A protein surface that mixes exposed leucines and isoleucines with polar side chains and free backbone groups poses a chemical problem: a binder must cover the nonpolar atoms without leaving buried polar ones unpaired. Here that surface belonged to an aconitase A/isopropylmalate dehydratase small subunit swivel domain-containing protein from an unclassified Richelia.

Target sequence, possibly a single domain: MMNQLKTLHLGDDINTDDIIPFNHCTTTDPEHLKHYAFEHLIGKDKLLEYEIIEAGRNFGCGSSREHAPVAIKGAGIKKVRACSFAGIFYRNSINIGLNLEVIDQPNTDSSTKRLLQQTLSILYD

Starting binder, a helical miniprotein of 92 residues: SGKLRRAVSEFLTNIAIVADTDDEDIAVASARIAQKTARRIKRLLKSYSKEVRDEVLDIMRVLTTLAINGEGLDNKEFRDAMKKLQELVEQN

A model of the two together, with the target as the first chain:
Amino acid sequence: MMNQLKTLHLGDDINTDDIIPFNHCTTTDPEHLKHYAFEHLIGKDKLLEYEIIEAGRNFGCGSSREHAPVAIKGAGIKKVRACSFAGIFYRNSINIGLNLEVIDQPNTDSSTKRLLQQTLSILYD
Amino acid sequence: SGKLRRAVSEFLTNIAIVADTDDEDIAVASARIAQKTARRIKRLLKSYSKEVRDEVLDIMRVLTTLAINGEGLDNKEFRDAMKKLQELVEQN
Repeated sequence: MMNQLKTLHLGDDINTDDIIPFNHCTTTDPEHLKHYAFEHLIGKDKLLEYEIIEAGRNFGCGSSREHAPVAIKGAGIKKVRACSFAGIFYRNSINIGLNLEVIDQPNTDSSTKRLLQQTLSILYD
Repeated sequence: SGKLRRAVSEFLTNIAIVADTDDEDIAVASARIAQKTARRIKRLLKSYSKEVRDEVLDIMRVLTTLAINGEGLDNKEFRDAMKKLQELVEQN
């Protein structure tokens, strides 16, 4: 049996400000940015505990800041799995070697998690 | 108004229950209430300033994201977010 990678579960429309707060975008250094990835959603240094991001539609929407995929890769994320990616985020991710996977739907094994993911989507709509 | 404060209180109660219970039936029930209440809060927020509306929604996104990932009242970010939201709606 394969060991499960620790996955951060998100919803739809995760934007670049969610991924990396603008005030940290004064540098492109991944060793700096990695500490602040998703800071306003899960806290400083918390993305470092994860290996996979799994999200819904339109991941990386909003501004075209290259800092977002740099922060994710810097934090050690091996793959971002999402139903779709914003076009510029996708291109920037390919350019730096961040592994992206398009999926049909997020992998959820409970009704509770599905309801919460729907709630998160409502809050972004 | 009192409507927003009561709706936020209901959301906070249920998101915390979802995050901390080991009983799946209770978790599902509370998640449904939190979802319904989130929709109601969004409707109520239409009569508030953009600043207040955005701040309330930002905090609710934090709590919901943490709950999705199994974090609850034993998580400092979760506790701080709950307190911040309570204070915000008491002030507005």

All structures and effects on binding came from computation rather than experiment. In each round, a script made one or more changes to the parent sequence, meaning the best binder so far.

## Round 1: R61F

R61, in the binder's third helix, lay against target L120, L123 and Y124 and hydrogen-bonded to the L123 backbone. R61F was inferior by the score and was discarded. Phenylalanine reached target L41 and kept L120 and Y124 but lost L123, suggesting that a rigid ring fitted less well than a long, flexible chain.

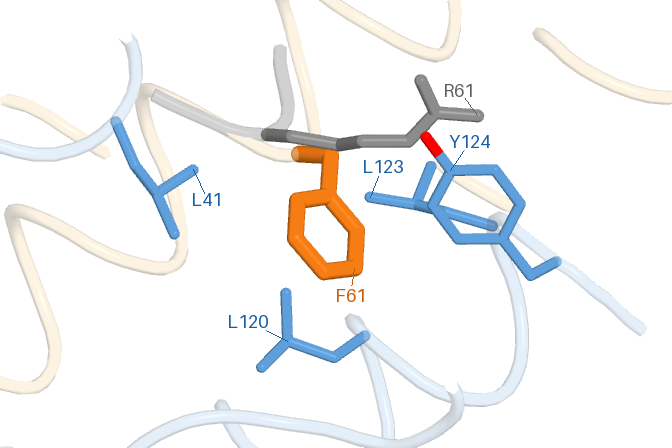
R61F beside target L41, L120, L123 and Y124, with the old side chain gray, the new one orange and target residues blue. Only one of the repeated predictions is pictured each time, with dashes for its possible hydrogen bonds; some don't hold up in repeat predictions, and the text doesn't count them.

## Round 2: T37A, R61K

T37A changed a residue with no steady target contact, while R61K replaced the same arginine. The pair proved superior by the score and entered the parent sequence. A37 made no lasting contact, and K61 covered target L120, L123 and Y124 without the backbone hydrogen bond. That bond appeared dispensable, although neither change could be credited alone.

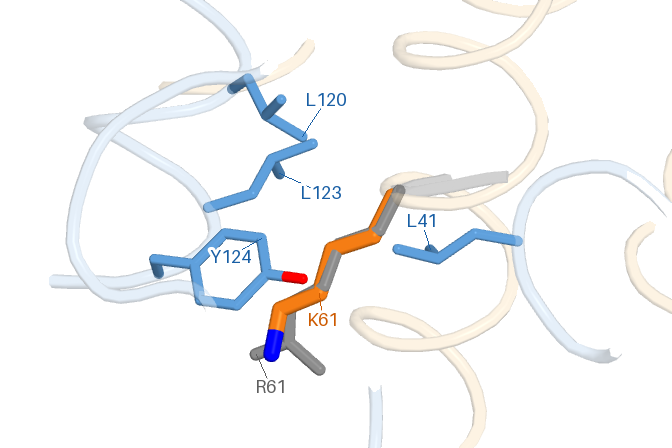
R61K beside target L41, L120, L123 and Y124.

## Round 3: A34V

A34V enlarged a second-helix residue that had no stable partner on the target. The score was essentially unchanged, and the parent sequence stood. Valine only grazed target T119, probably burying too little surface to matter.

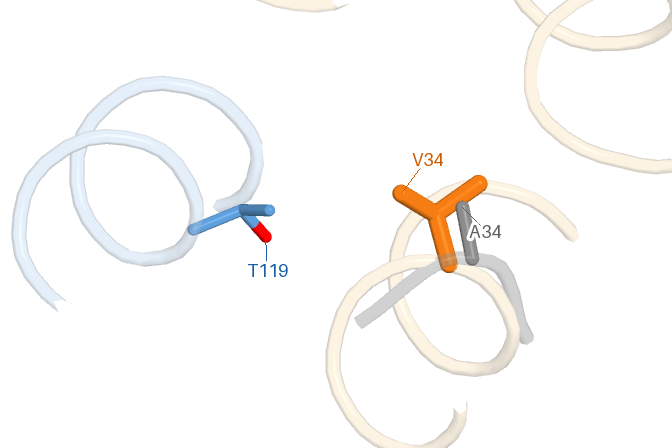
A34V near target T119.

## Round 4: R32K, K61R, N69D, L73K

Before these changes, R32 touched target L115, K61 met the patch around target L123, and N69 contacted target L8 and the H9 backbone; L73 had no steady partner. The variant scored about level and was not kept. K32 retained L115, R61 regained its backbone bond, and D69 bonded instead to the backbone of target G87 and I88. One set of contacts may have compensated for another.

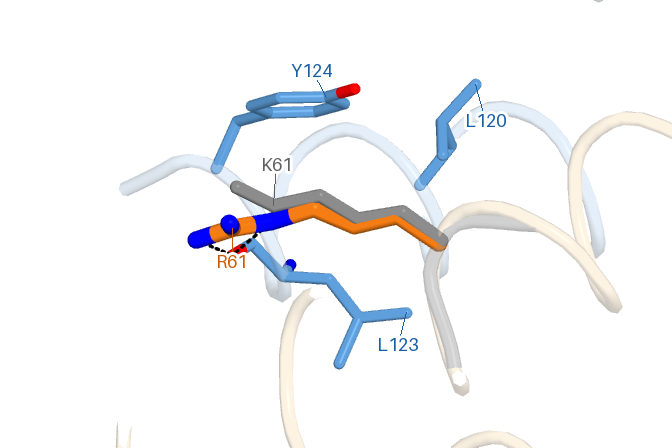
K61R with target L120, L123 and Y124, the old binder superimposed on the new pose.

## Round 5: R39Q

R39Q removed a charge from a second-helix residue resting on target I122. It was neither superior nor inferior by the score, so arginine stayed. Glutamine also reached I122, suggesting that this contact did not need the charge.

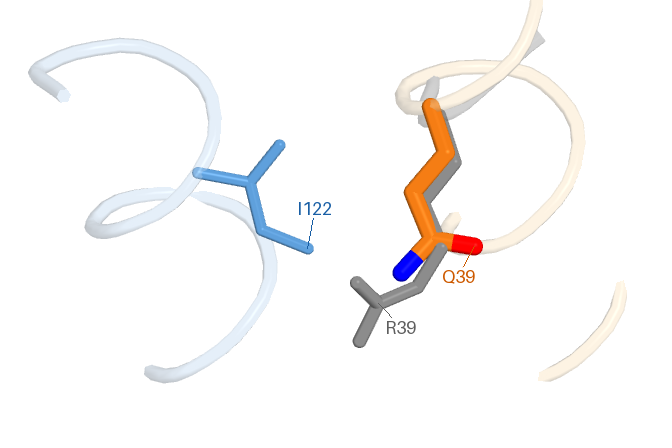
R39Q beside target I122.

## Round 6: T64L

T64, in the third helix, sat against target L116, T119 and L120. T64L gave a comparable score and was not adopted. Leucine exchanged L116 for L123, while binder K61 left L123 and formed a salt bridge with target D18. The added bulk seemed mainly to redistribute contacts.

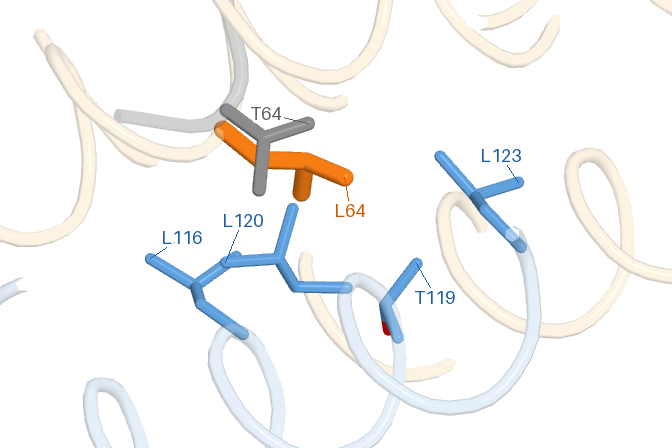
T64L among target L116, T119, L120 and L123.

## Round 7: A38S, E71I

A38 lightly touched target T119 and L123, and loop residue E71 had no consistent contact. With A38S and E71I the score hardly moved, leaving the parent sequence in place. Serine made the same faint contacts and isoleucine brushed target Y50, so presumably neither added much packing.

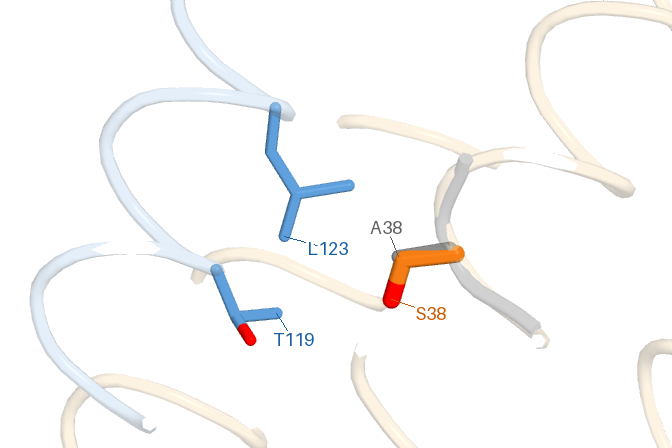
A38S near target T119 and L123.

## Round 8: A31R, R39Q, L57E, I68R

These changes replaced A31 on target L115, R39 on I122, L57 at the edge of L123, and I68 among target H9, L116, Q117 and L120. The result was greatly inferior by the score and was rejected. No reliable binding arrangement was predicted. Since R39Q alone had been tolerated, placing charges at largely nonpolar contacts was the likely cause.

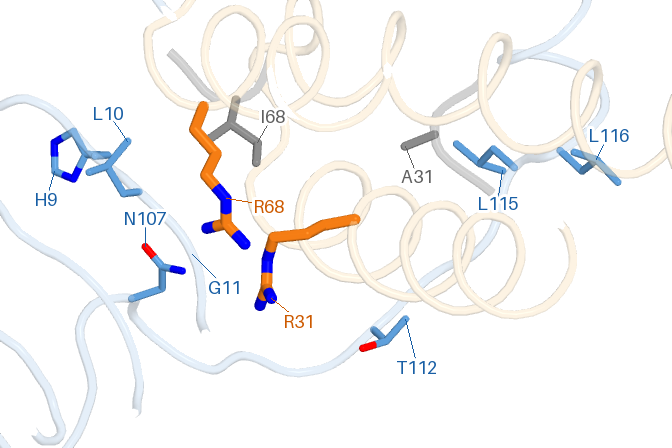
I68R and A31R with target H9, L10, G11, N107, T112, L115 and L116.

## Round 9: V18Y, V28S, R39W, N69S

V18 contacted target L116, V28 skimmed target S111, T112 and L115, R39 met target I122, and N69 engaged the target strand at L8 and H9. By the score, their joint replacement was far inferior, and it was dropped. The complex could not be modelled with confidence. Crowding by the aromatic rings or loss of the strand contact was plausible, but neither was isolated.

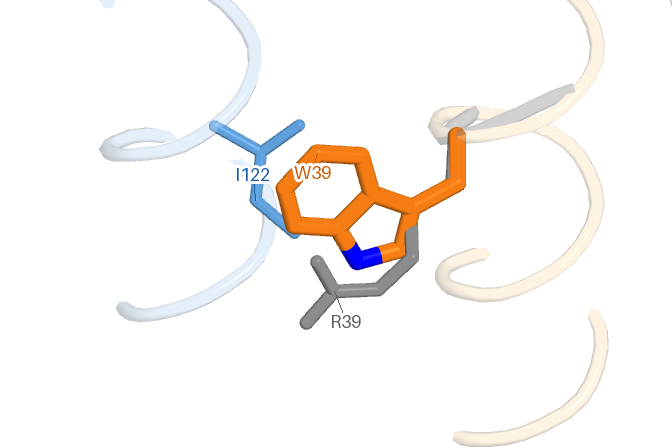
R39W near target I122, the variant superimposed on the earlier design's pose.

## Round 10: V18I, A27G, A38L, K61V

V18 and A27 rested on target L116 and T112 respectively, A38 bordered target T119 and L123, and K61 spanned target L120, L123 and Y124. The variant was inferior by the score and was set aside. I18 kept its partner and L38 packed more extensively, but G27 scarcely reached T112 and V61 lost L120. Those losses, or glycine's low helix propensity, may have outweighed the gains.

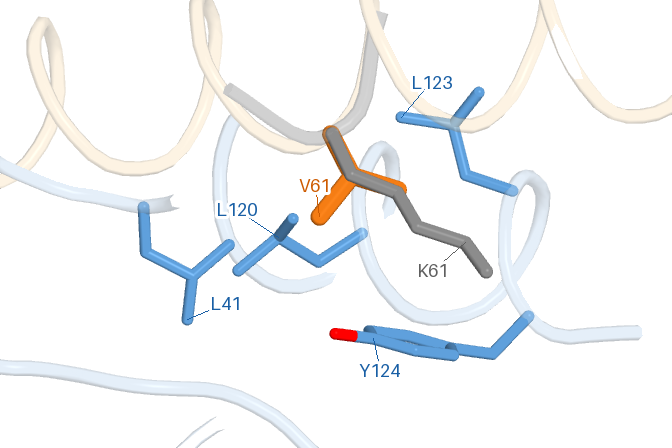
K61V beside target L41, L120, L123 and Y124.

## Round 11: K61R, E71K

K61R restored arginine against target L120, L123 and Y124, and E71K reversed the charge of a loop residue without a steady partner. Inferior by the score, the pair was not retained. R61 again bonded to the L123 backbone, while K71 approached target K6. Repulsion between the lysines may have contributed, as may the arginine.

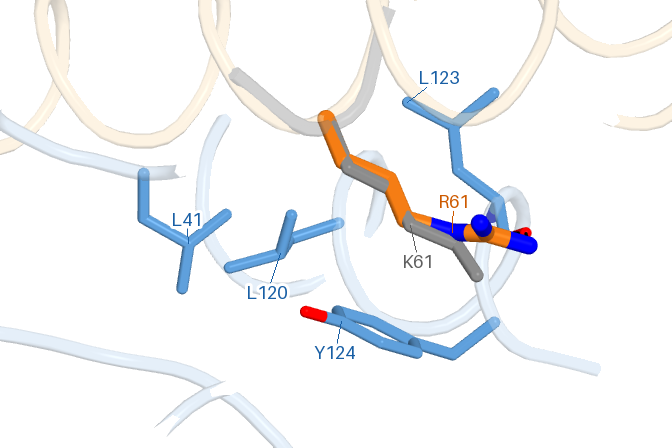
K61R beside target L41, L120, L123 and Y124.

## Round 12: Q35K, N69D

Q35 hydrogen-bonded to target Q118 and the L115 backbone and touched I122, while N69 bonded to the target H9 backbone. Changing both produced a near tie, and the parent sequence remained. K35 kept the Q118 bond and lay along target L115, T119 and I122. D69 again switched to the backbone of target G87 and I88, apparently as part of an even trade.

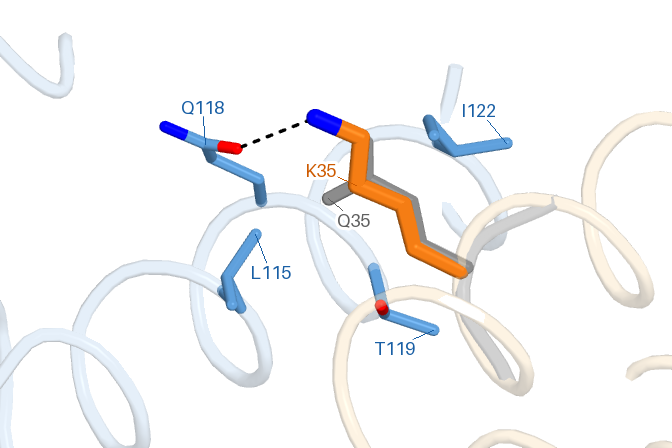
Q35K with target L115, Q118, T119 and I122, the old binder superimposed on the new pose.

## Round 13: S9I, R32K, Q35K, K61R

S9 had no regular contact, R32 and Q35 engaged the target helix around L115, and K61 covered its end around L123. This combination was inferior by the score and went no further. I9 found no partner, K32 and R61 preserved their packing, and K35 lacked the L115 backbone bond. The last three changes had each appeared in neutral variants, so the contacts gave no clear explanation.

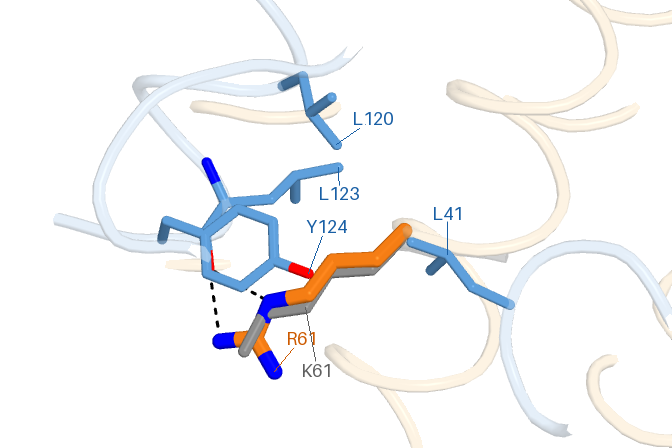
K61R with target L41, L120, L123 and Y124.

## Round 14: E77V

E77, in the binder's fourth helix, lay against target G43. E77V was superior by the score and was carried forward. Valine settled on target I42, binder T65 reached target L41, and binder E71 formed a salt bridge with target K46, albeit near the like-charged E49. Replacing a carboxylate with a compact hydrocarbon probably suited this second nonpolar patch.

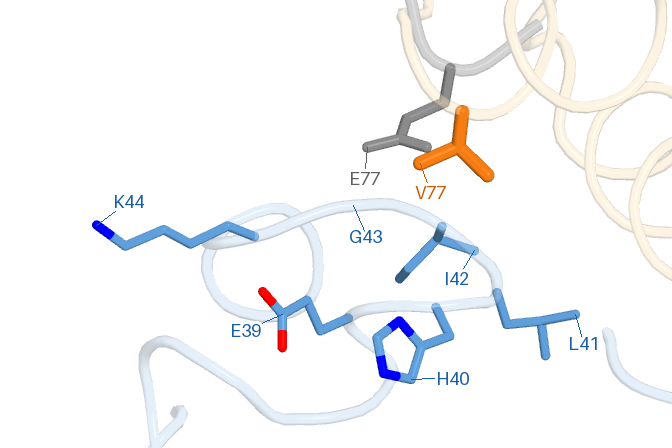
E77V with target E39, H40, L41, I42, G43 and K44.

## Round 15: L57I, T64I, V77E, E87K

L57 brushed target L123, T64 met target L116, T119 and L120, V77 covered target I42, and E87 lacked a stable contact. The changes left the variant inferior by the score, and it was discarded. Both isoleucines kept the earlier partners and K87 gained none, but E77 only grazed target I42 and G43. Undoing E77V probably explained at least part of the decline.

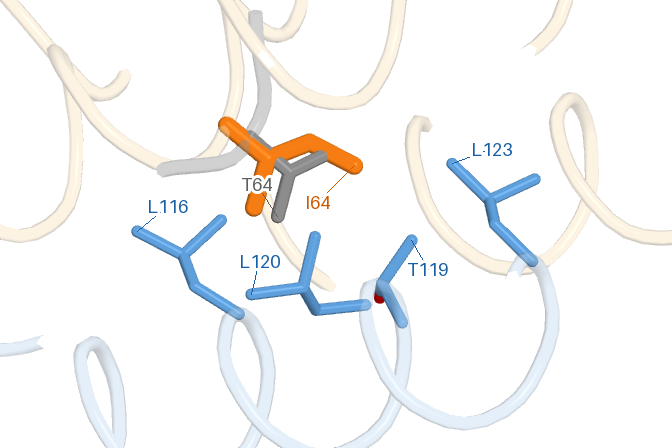
T64I among target L116, T119, L120 and L123.

## Round 16: I15V, Q35R, K61E, N75S

I15 skimmed target L116, Q35 bonded to target L115 and Q118, K61 lay across target L123, and loop residue N75 now bonded to the target I42 backbone. The variant was markedly inferior by the score and was rejected. The binder shifted, V15 and S75 disengaged, R35 lost the L115 backbone bond, and E61 left L123 while bonding to Y124. The disruption was too widespread to assign to one change.

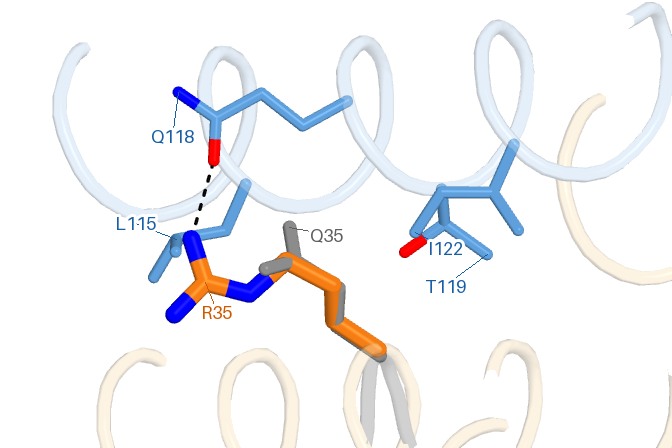
Q35R with target L115, Q118, T119 and I122, the old binder superimposed on the new pose.

## Round 17: F11M, T64R

F11M replaced a first-helix ring just touching target T119, and T64R a threonine set against target L116, T119 and L120. The score placed this pair as far inferior, and it was abandoned. M11 reached target L123, but R64 retained only L120, and the binder's second helix lost contacts with target T112 and L115. A long, charged chain was probably hard to accommodate so centrally.

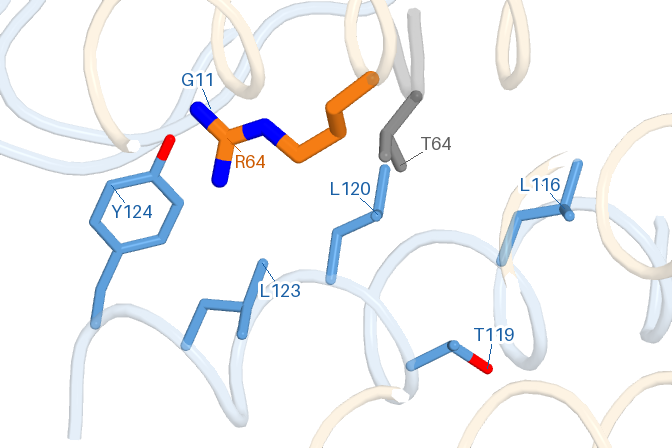
T64R with target G11, L116, T119, L120, L123 and Y124.

## Round 18: A38R, N75T

A38 made glancing contact with target T119 and L123, while N75 held the target I42 backbone. Their replacement was greatly inferior by the score and was not kept. R38 engaged target I122 and L123, but T75 lost the loop's bond, and binder R32 and Q35 gave up contacts with target L115. Arginine may have gained its contacts at its neighbors' expense.

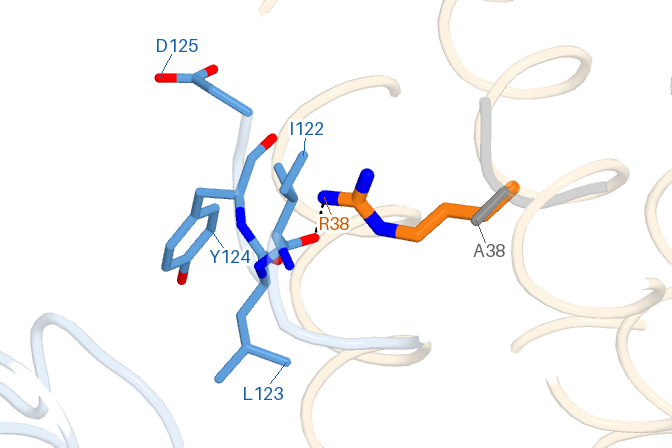
A38R with target I122, L123, Y124 and D125, the old binder superimposed on the new pose.

## Round 19: K3P, K46R, V62T, I68L

Binder K3 and K46 had no steady partners, V62 touched target L41, and I68 sat among target H9, L116, Q117 and L120. This variant was superior by the score and became the parent sequence. P3 and R46 remained unengaged. T62 kept L41 and added a hydrogen bond to the target H40 backbone, while L68 traded L120 for target L10 and K113. Threonine's hydroxyl or leucine's different branching could have helped, but neither was tested alone.

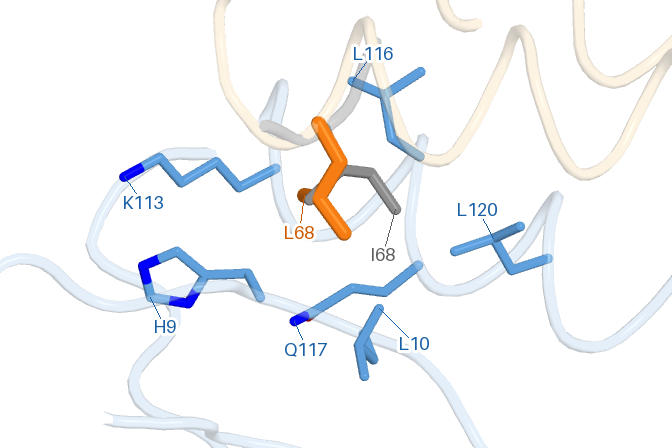
I68L among target H9, L10, K113, L116, Q117 and L120.

## The final design and the target's preferences

The round 19 variant was the best overall, far superior to the start by the score and with a confidently predicted interface. It carried K3P, T37A, K46R, R61K, V62T, I68L and E77V.

Final sequence: SGPLRRAVSEFLTNIAIVADTDDEDIAVASARIAQKAARRIKRLLRSYSKEVRDEVLDIMKTLTTLALNGEGLDNKVFRDAMKKLQELVEQN

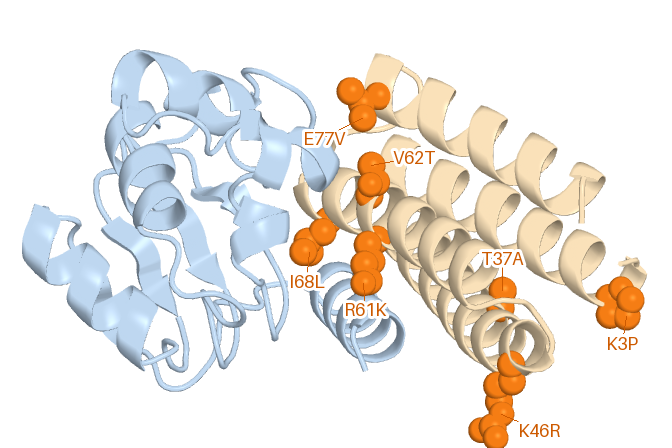
The final complex, with the target pale blue, the binder pale orange and side chains that differ from the start as orange spheres.

The predictions favored broad, mostly aliphatic coverage of the target helix from S111 to Y124. Binder V18, A27, A31, M60, T64 and L68 supplied uncharged packing, and lysine at 61 appeared in the best designs, whereas phenylalanine there was disfavored. At the margins, binder Q35, K42, T62 and N69 offered hydrogen bonds to the target backbone. The patch at target L41 and I42 was covered by binder T62, L66 and V77, with valine in place of glutamate at 77 the only individually isolated gain.

Although drawn from combined changes, the predictions argued against arginine at binder positions 31, 38, 64 and 68, glutamate at 57 and 61, and large aromatics at 18 and 39. Extra nonpolar bulk alone, at 34 or 64, brought no predicted benefit. They favored small or medium uncharged side chains in the center, with polar groups where the target offered a partner.